Mutating a nanobody against 5-carboxymethyl-2-hydroxymuconate isomerase

The target is 5-carboxymethyl-2-hydroxymuconate isomerase: MPHLSLEYSANLRGKVDFTELCLKLRDAVLGTGLFEIGAIRVRAFEASAWAVADALPENGFVDMSFRIGKGRSQEEKKRAGEAIFSTATNAMSRLLETQNFALSLEIREIESTLSWKKNAMHDRLRKQ

The starting nanobody, numbered sequentially along its chain: EVQLVESGGGLVQAGGSLRLSCVASGITIKDDVLAWYRQPPGNERDWVATIAPVFIFYADSVKGRFTVSRDNAKNTLYLQMNSLEPEDTATYYCWDFTNYIWGQGTLVTVSS

Folding the sequences together gives this model.
Amino acid sequence: MPHLSLEYSANLRGKVDFTELCLKLRDAVLGTGLFEIGAIRVRAFEASAWAVADALPENGFVDMSFRIGKGRSQEEKKRAGEAIFSTATNAMSRLLETQNFALSLEIREIESTLSWKKNAMHDRLRKQ
Amino acid sequence: EVQLVESGGGLVQAGGSLRLSCVASGITIKDDVLAWYRQPPGNERDWVATIAPVFIFYADSVKGRFTVSRDNAKNTLYLQMNSLEPEDTATYYCWDFTNYIWGQGTLVTVSS
Repeated sequence: MPHLSLEYSANLRGKVDFTELCLKLRDAVLGTGLFEIGAIRVRAFEASAWAVADALPENGFVDMSFRIGKGRSQEEKKRAGEAIFSTATNAMSRLLETQNFALSLEIREIESTLSWKKNAMHDRLRKQ
Repeated sequence: EVQLVESGGGLVQAGGSLRLSCVASGITIKDDVLAWYRQPPGNERDWVATIAPVFIFYADSVKGRFTVSRDNAKNTLYLQMNSLEPEDTATYYCWDFTNYIWGQGTLVTVSS
């Protein structure tokens, strides 16, 4: 960890470049100063079926879940949330100007004793 | 060729101020996530501050004393360091998270 997952409605295809958004969000998470580069993962999942609010076909969403290990203060977690959310709102500002879009983010903490990792990128990146 | 070049380091007495510059060439930095790091003698690089288009963060040890900024017209990142302490002695590096480029570093020495 940290792992950032985005779920989005399929009607956002062509409206958001999700590959570019994932790269920007990775940079934002790194920019908090809280996380090592080799541990960052950002990914997006497309929902093939959805119902949002009053179920108008034009309604869409991006829901973000950020999983991290325990040990950071509330202020540090708020800094991470602000970096992610402000980056996302800036990248999707045109959607946020419509009446048909919802954006959310929550942070969840994982117990260190319930987390297993092997990550070869750490060795490579620490030698740089 | 993409480069980041730091300048403005030097010797300063405790309580003094310095302004560091980091000039980028070969890229435009206005949309990038940029940071200052520092490496005290014999130690690892520590994060100091980050500036992005929509947020700015500081390490707790420098909050209220250091200010990061950028001038997009000059393609330059700045670090204004006030109320310097001997513990601020380090080589200061700029870093571009978007392009994965370090600068060469500029030495800051704070004497007591």

All structures and binding outcomes here are computed predictions, not experimental measurements.

The first mutant combines T50L and F57S in CDR2, and is predicted to bind far more weakly. In the starting design, T50 hydrogen-bonds to the backbone of target G31, while F57 lies against target T32, R79 and A83. The mutant has no reliable placement to inspect, but leucine cannot make that hydrogen bond and serine offers little of the ring's surface. Either loss could matter.

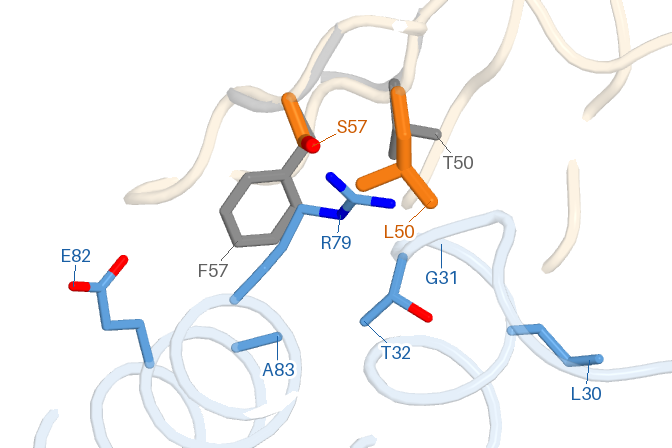
T50L and F57S overlaid on the earlier pose near target G31, T32, R79 and A83, with old side chains gray, new ones orange and target residues blue. Each close-up shows one of several predicted models, with close polar atoms joined by dashes; the text counts only contacts that most of the models share.

With V54D and F55Y, also in CDR2, the modelled interaction gets much weaker. Binder V54 rests on target S86 and N90, and F55 covers target A28 and A83. The mutant's position is uncertain, though both mutations bring polar groups to places held by nonpolar ones, and burying them may be costly.

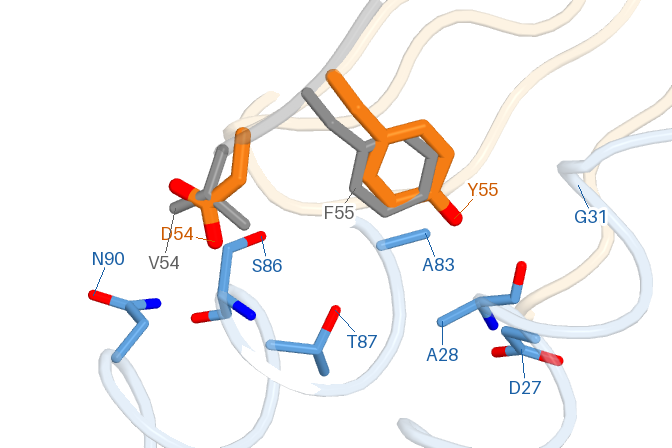
V54D and F55Y with target A28, A83, S86 and N90.

Pairing F55D with Y100K in CDR3 also gives much weaker predicted binding, with no dependable pose. Aspartate puts a charge where the F55 ring meets the target's alanines. Binder Y100 hydrogen-bonds to target R26 and leans on I37, so a lysine there would plausibly face repulsion from the arginine.

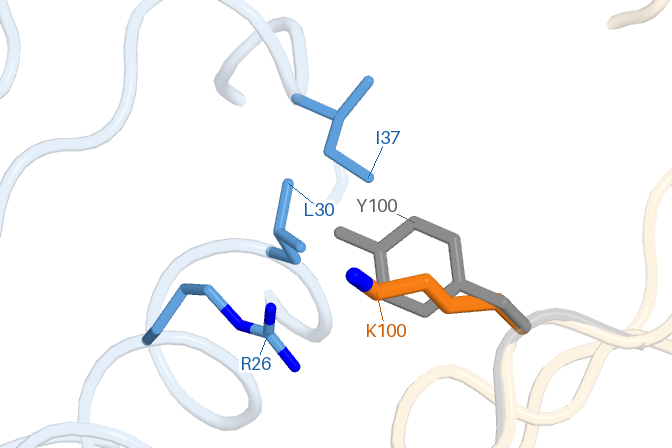
Y100K overlaid on the earlier pose, beside target R26, L30 and I37.

T50S alone is predicted to bind far more tightly, and becomes the running best. Serine keeps both the contact with target G31 and the hydrogen bond to its backbone, so the contacts do not explain the gain. Perhaps shedding threonine's methyl lets the nanobody settle more comfortably against the helix, since glycine allows a very close approach.

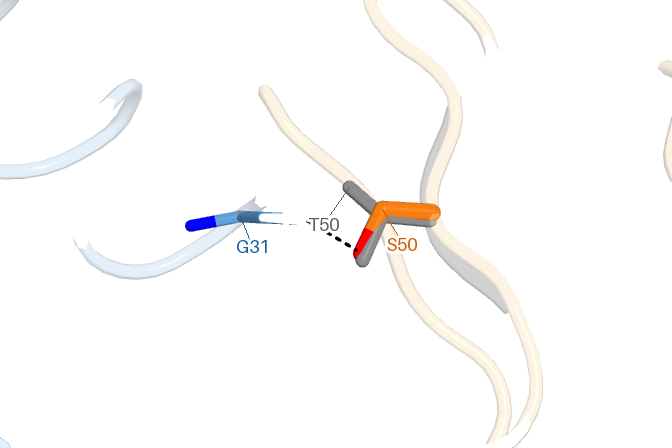
T50S beside target G31.

Adding F55D and F97L to this design makes the modelled interaction much weaker, and the complex cannot be placed with confidence. F97, in CDR3, spreads over target D27, L30 and G31. Leucine keeps its hydrophobic character, so the charge at binder position 55 is the more obvious suspect, but the pair cannot be separated.

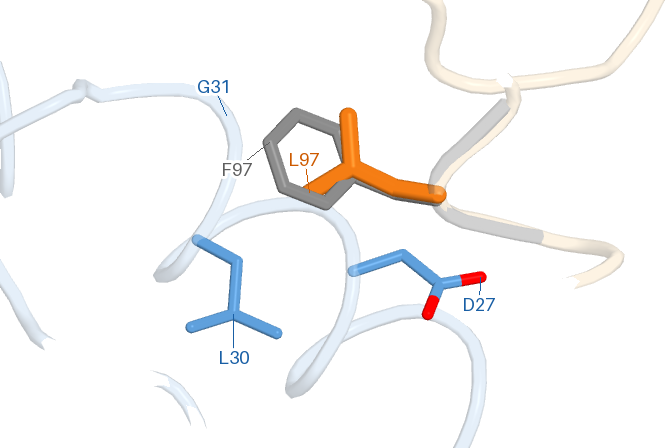
F97L overlaid on the earlier pose, with target D27, L30 and G31.

Y58F with Y100H leaves predicted binding essentially unchanged, and neither is kept. Binder position 58, in CDR2, only grazes target R79 with either ring. In the running best, Y100 rests on target I37 without its earlier hydrogen bond to R26, and histidine just brushes I37. Neither tyrosine seems essential.

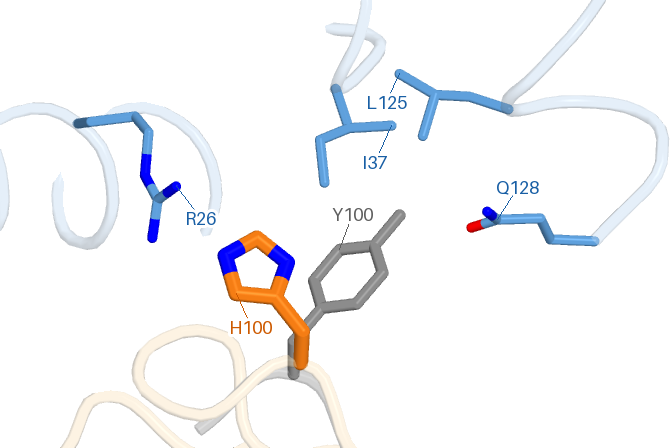
Y100H among target R26, I37, L125 and Q128.

The F57W and Y58R mutant is predicted to bind far more weakly, and has no trustworthy pose. Tryptophan may be too bulky for the space F57 fills among target T32, R79 and A83. Arginine at binder position 58 would also bring a positive charge near target R79.

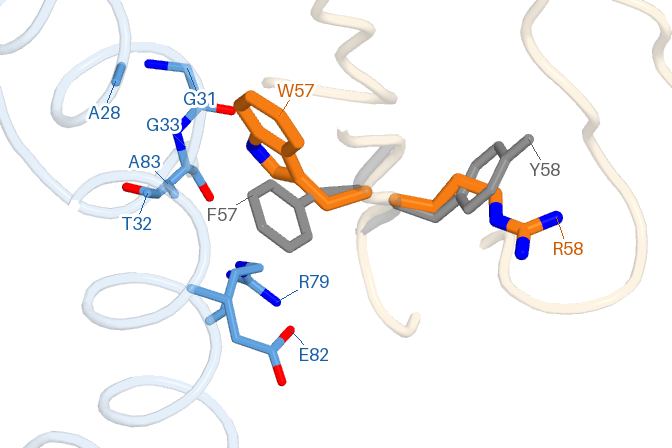
F57W and Y58R overlaid on the earlier pose, near target T32, R79 and A83.

On its own, V54F makes the modelled interaction much weaker. Phenylalanine meets the same target residues as valine, S86 and N90, so no lost contact accounts for this. My inference is that this polar patch of helix has little room or reward for a large ring.

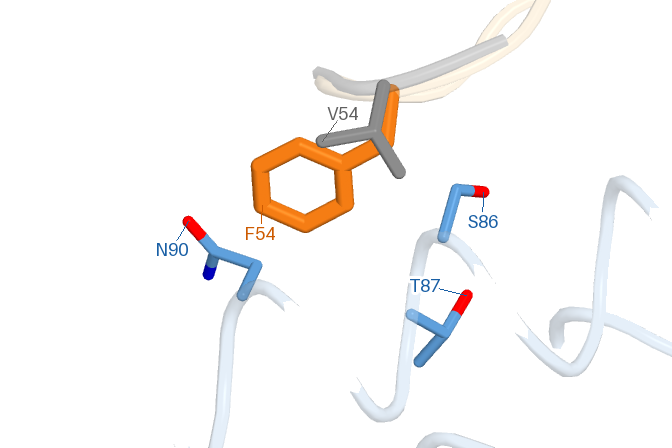
V54F with target S86, T87 and N90.

Next come V54T and F97M, which are predicted to bind more tightly and are both carried forward. Threonine, about the size of valine, stays against target S86 and N90 and adds a hydrogen bond to S86. Methionine keeps target L30 and G31 but loses the contact with D27, while binder W95 now reaches L30. The new hydrogen bond and the repacking could each contribute.

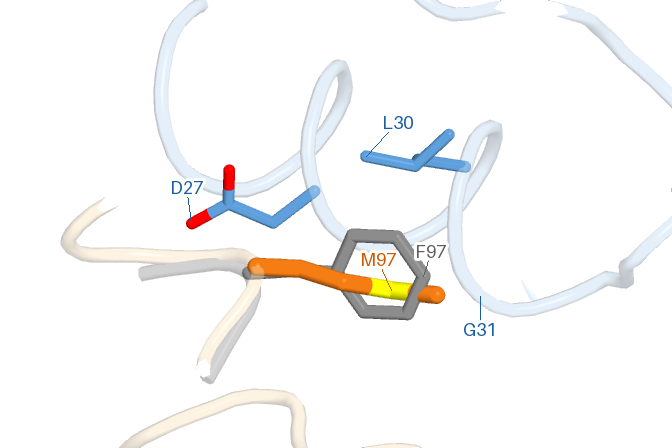
F97M against target D27, L30 and G31.

F55Y, this time alone, sharply weakens the modelled interaction. In the running best, F55 touches target A28, G31 and A83; tyrosine keeps the alanines but loses G31. These small residues offer no side-chain partner for a hydroxyl, which probably shifts the ring out of a snug fit. This mutation could therefore have been enough to account for the earlier result with V54D.

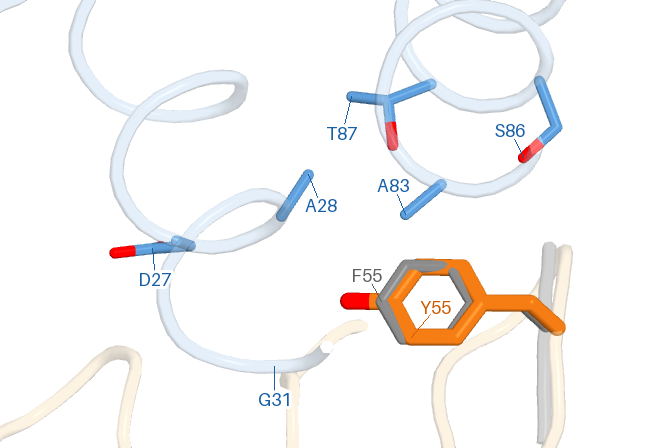
F55Y near target A28, G31 and A83.

With I56T in CDR2 and T98R in CDR3, the modelled interaction gets stronger, and this mutant becomes the running best. Binder position 56 has no persistent target contact before or after. T98 hydrogen-bonds to target D27, whereas arginine forms salt bridges with E20 and D27 and lies along L23. It also approaches the like-charged target R26, and binder Y100 gives up a hydrogen bond it had formed with target Q128. The salt bridges are the likeliest source of the gain, though I56T is not tested separately.

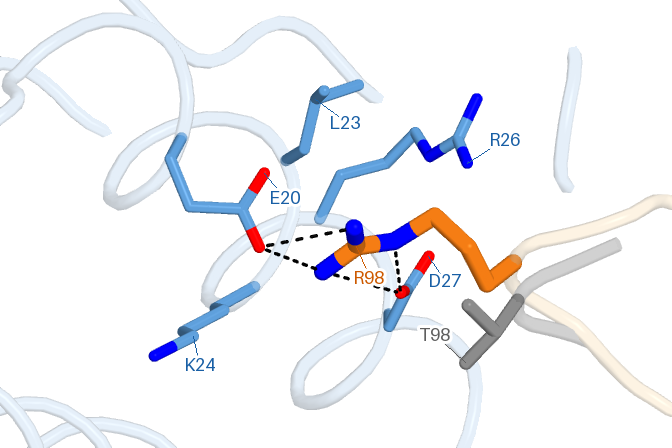
T98R with target E20, L23, R26 and D27.

R98W is predicted to bind much more weakly, leaving no convincing placement. Tryptophan could in principle cover target L23, but it cannot replace the salt bridges to E20 and D27. Since the earlier threonine also bonded to D27, this position seems to need a partner for the target's acidic groups more than hydrophobic bulk.

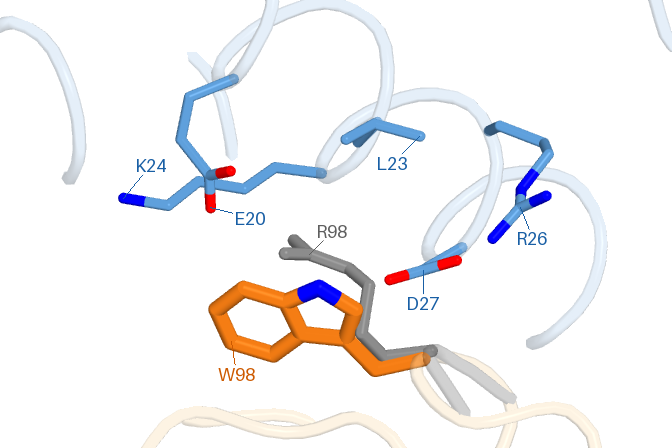
R98W overlaid on the earlier pose, near target E20, L23, R26 and D27.

Combining V33L in CDR1 with Y58E makes the modelled interaction far weaker. Leucine keeps valine's contact with target D27 and extends to G31, while glutamate only skims target R79, with no salt bridge. Elsewhere, binder M97 gains target R26 and I37, binder R98 loses target L23, and binder D60 comes near the like-charged target E76. The interface appears to shift, and the added contacts do not compensate.

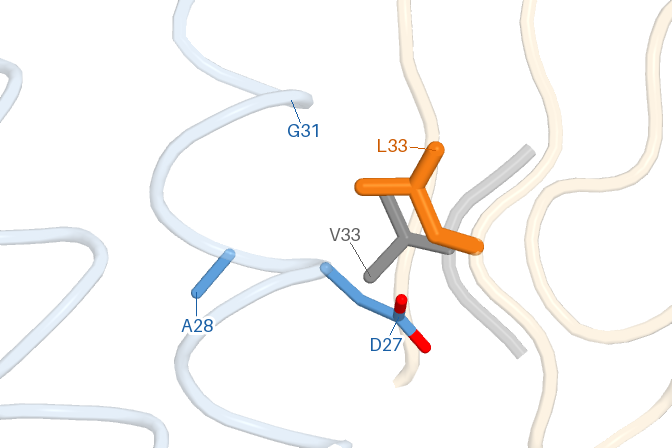
V33L with target D27, A28 and G31.

V33Q with Y58W is likewise predicted to bind much more weakly. Glutamine still meets target D27, tryptophan remains at the fringe of target R79, and binder K63 moves away from R79, which should if anything ease repulsion. The contacts leave the drop unexplained. Both this mutant and the previous one enlarge binder position 33, suggesting crowding, but both also change Y58.

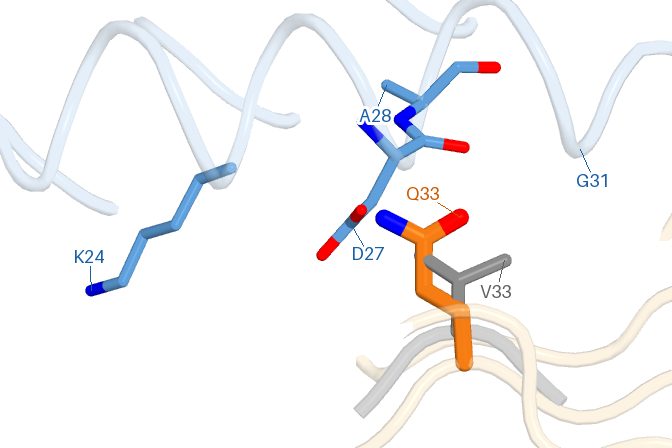
V33Q near target K24, D27, A28 and G31.

For M97E, predicted binding falls steeply and no reliable pose emerges. In the running best, binder M97 lies across target D27, L30 and G31. Glutamate would put a negative charge beside D27 and against the leucine, a poor match for a site that accepts both phenylalanine and methionine.

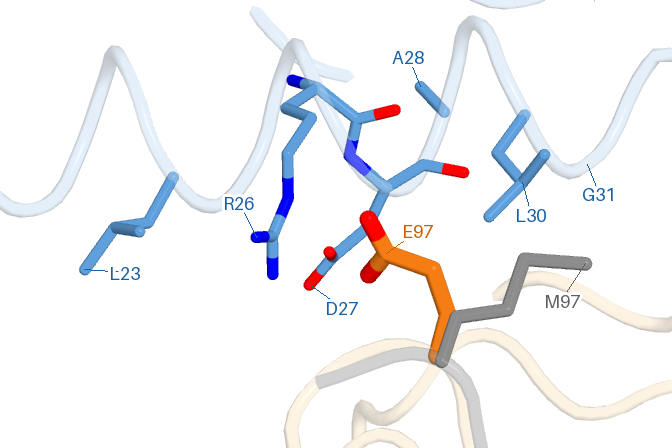
M97E overlaid on the earlier pose, by target D27, L30 and G31.

F57M makes little difference to the modelled interaction and is not adopted. Methionine keeps target R79 but loses T32 and A83. Binder W47 also loses R79, and binder D60 approaches target E76. It is not clear why these changes cost so little, but a ring at binder position 57 appears dispensable when a flexible nonpolar chain replaces it.

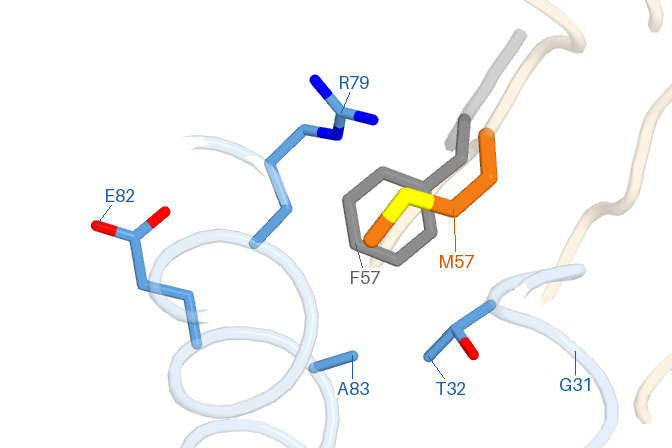
F57M with target T32, R79 and A83.

The S50N and T54L mutant is predicted to bind far more weakly, with its position on the target unresolved. Binder S50 hydrogen-bonds to the backbone of target G31, and T54 to target S86. Leucine cannot keep the latter bond, and both replacements are larger, which fits the idea that these positions have little spare room.

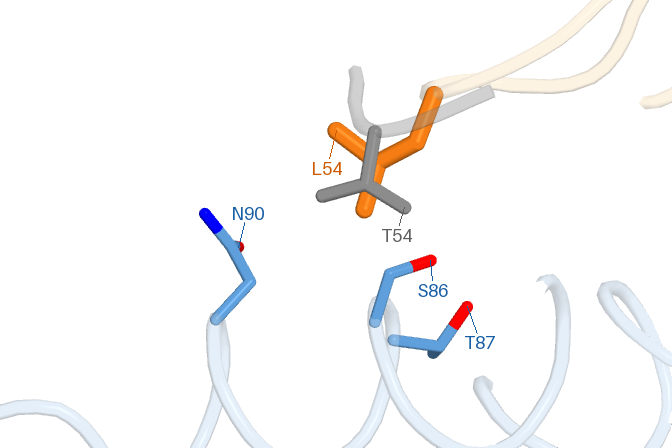
T54L overlaid on the earlier pose, near target S86, T87 and N90.

The best design overall carries T50S, V54T, I56T, F97M and T98R. It has a confidently modelled interface and is predicted to bind far more tightly than the starting nanobody.

Its sequence is: EVQLVESGGGLVQAGGSLRLSCVASGITIKDDVLAWYRQPPGNERDWVASIAPTFTFYADSVKGRFTVSRDNAKNTLYLQMNSLEPEDTATYYCWDMRNYIWGQGTLVTVSS

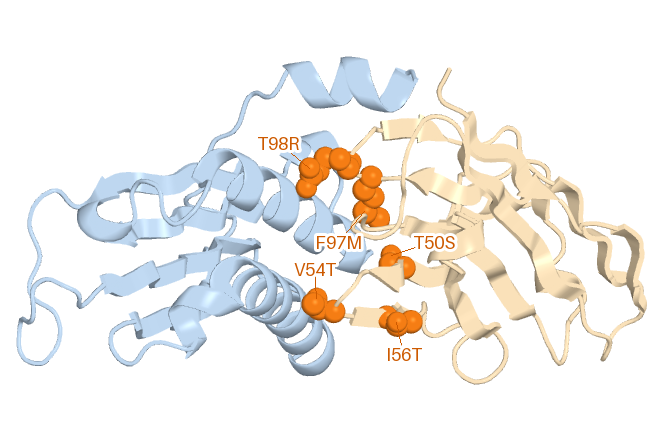
The final complex, with the target pale blue, the nanobody pale orange and side chains that differ from the start as orange spheres.

The predictions favor a binder that fits closely along the target's helical stretch from E20 to T32 and reaches across to the helix bearing R79, A83, S86 and N90. Small hydroxyl side chains suit the close approaches: serine at binder position 50 for the backbone of target G31, and threonine at 54 for target S86. At binder position 98, arginine is favored for pairing with target E20 and D27.

The rest is largely nonpolar packing. Binder F55 covers target A28, G31 and A83, while binder M97 and W95 share target L30. Framework W47 and a phenylalanine or methionine at binder position 57 cover the region around target T32 and R79. Valine remains the best-supported choice at binder position 33, against target D27, and the edge at position 100 seems to tolerate tyrosine or histidine.

The clearest things to avoid, each predicted to weaken binding on its own, are phenylalanine at binder position 54, tyrosine at 55, glutamate at 97 and tryptophan at 98. Larger side chains at binder positions 33 and 50, a charge at 55, and serine or tryptophan at 57 also look unfavorable, although that evidence comes only from paired mutations.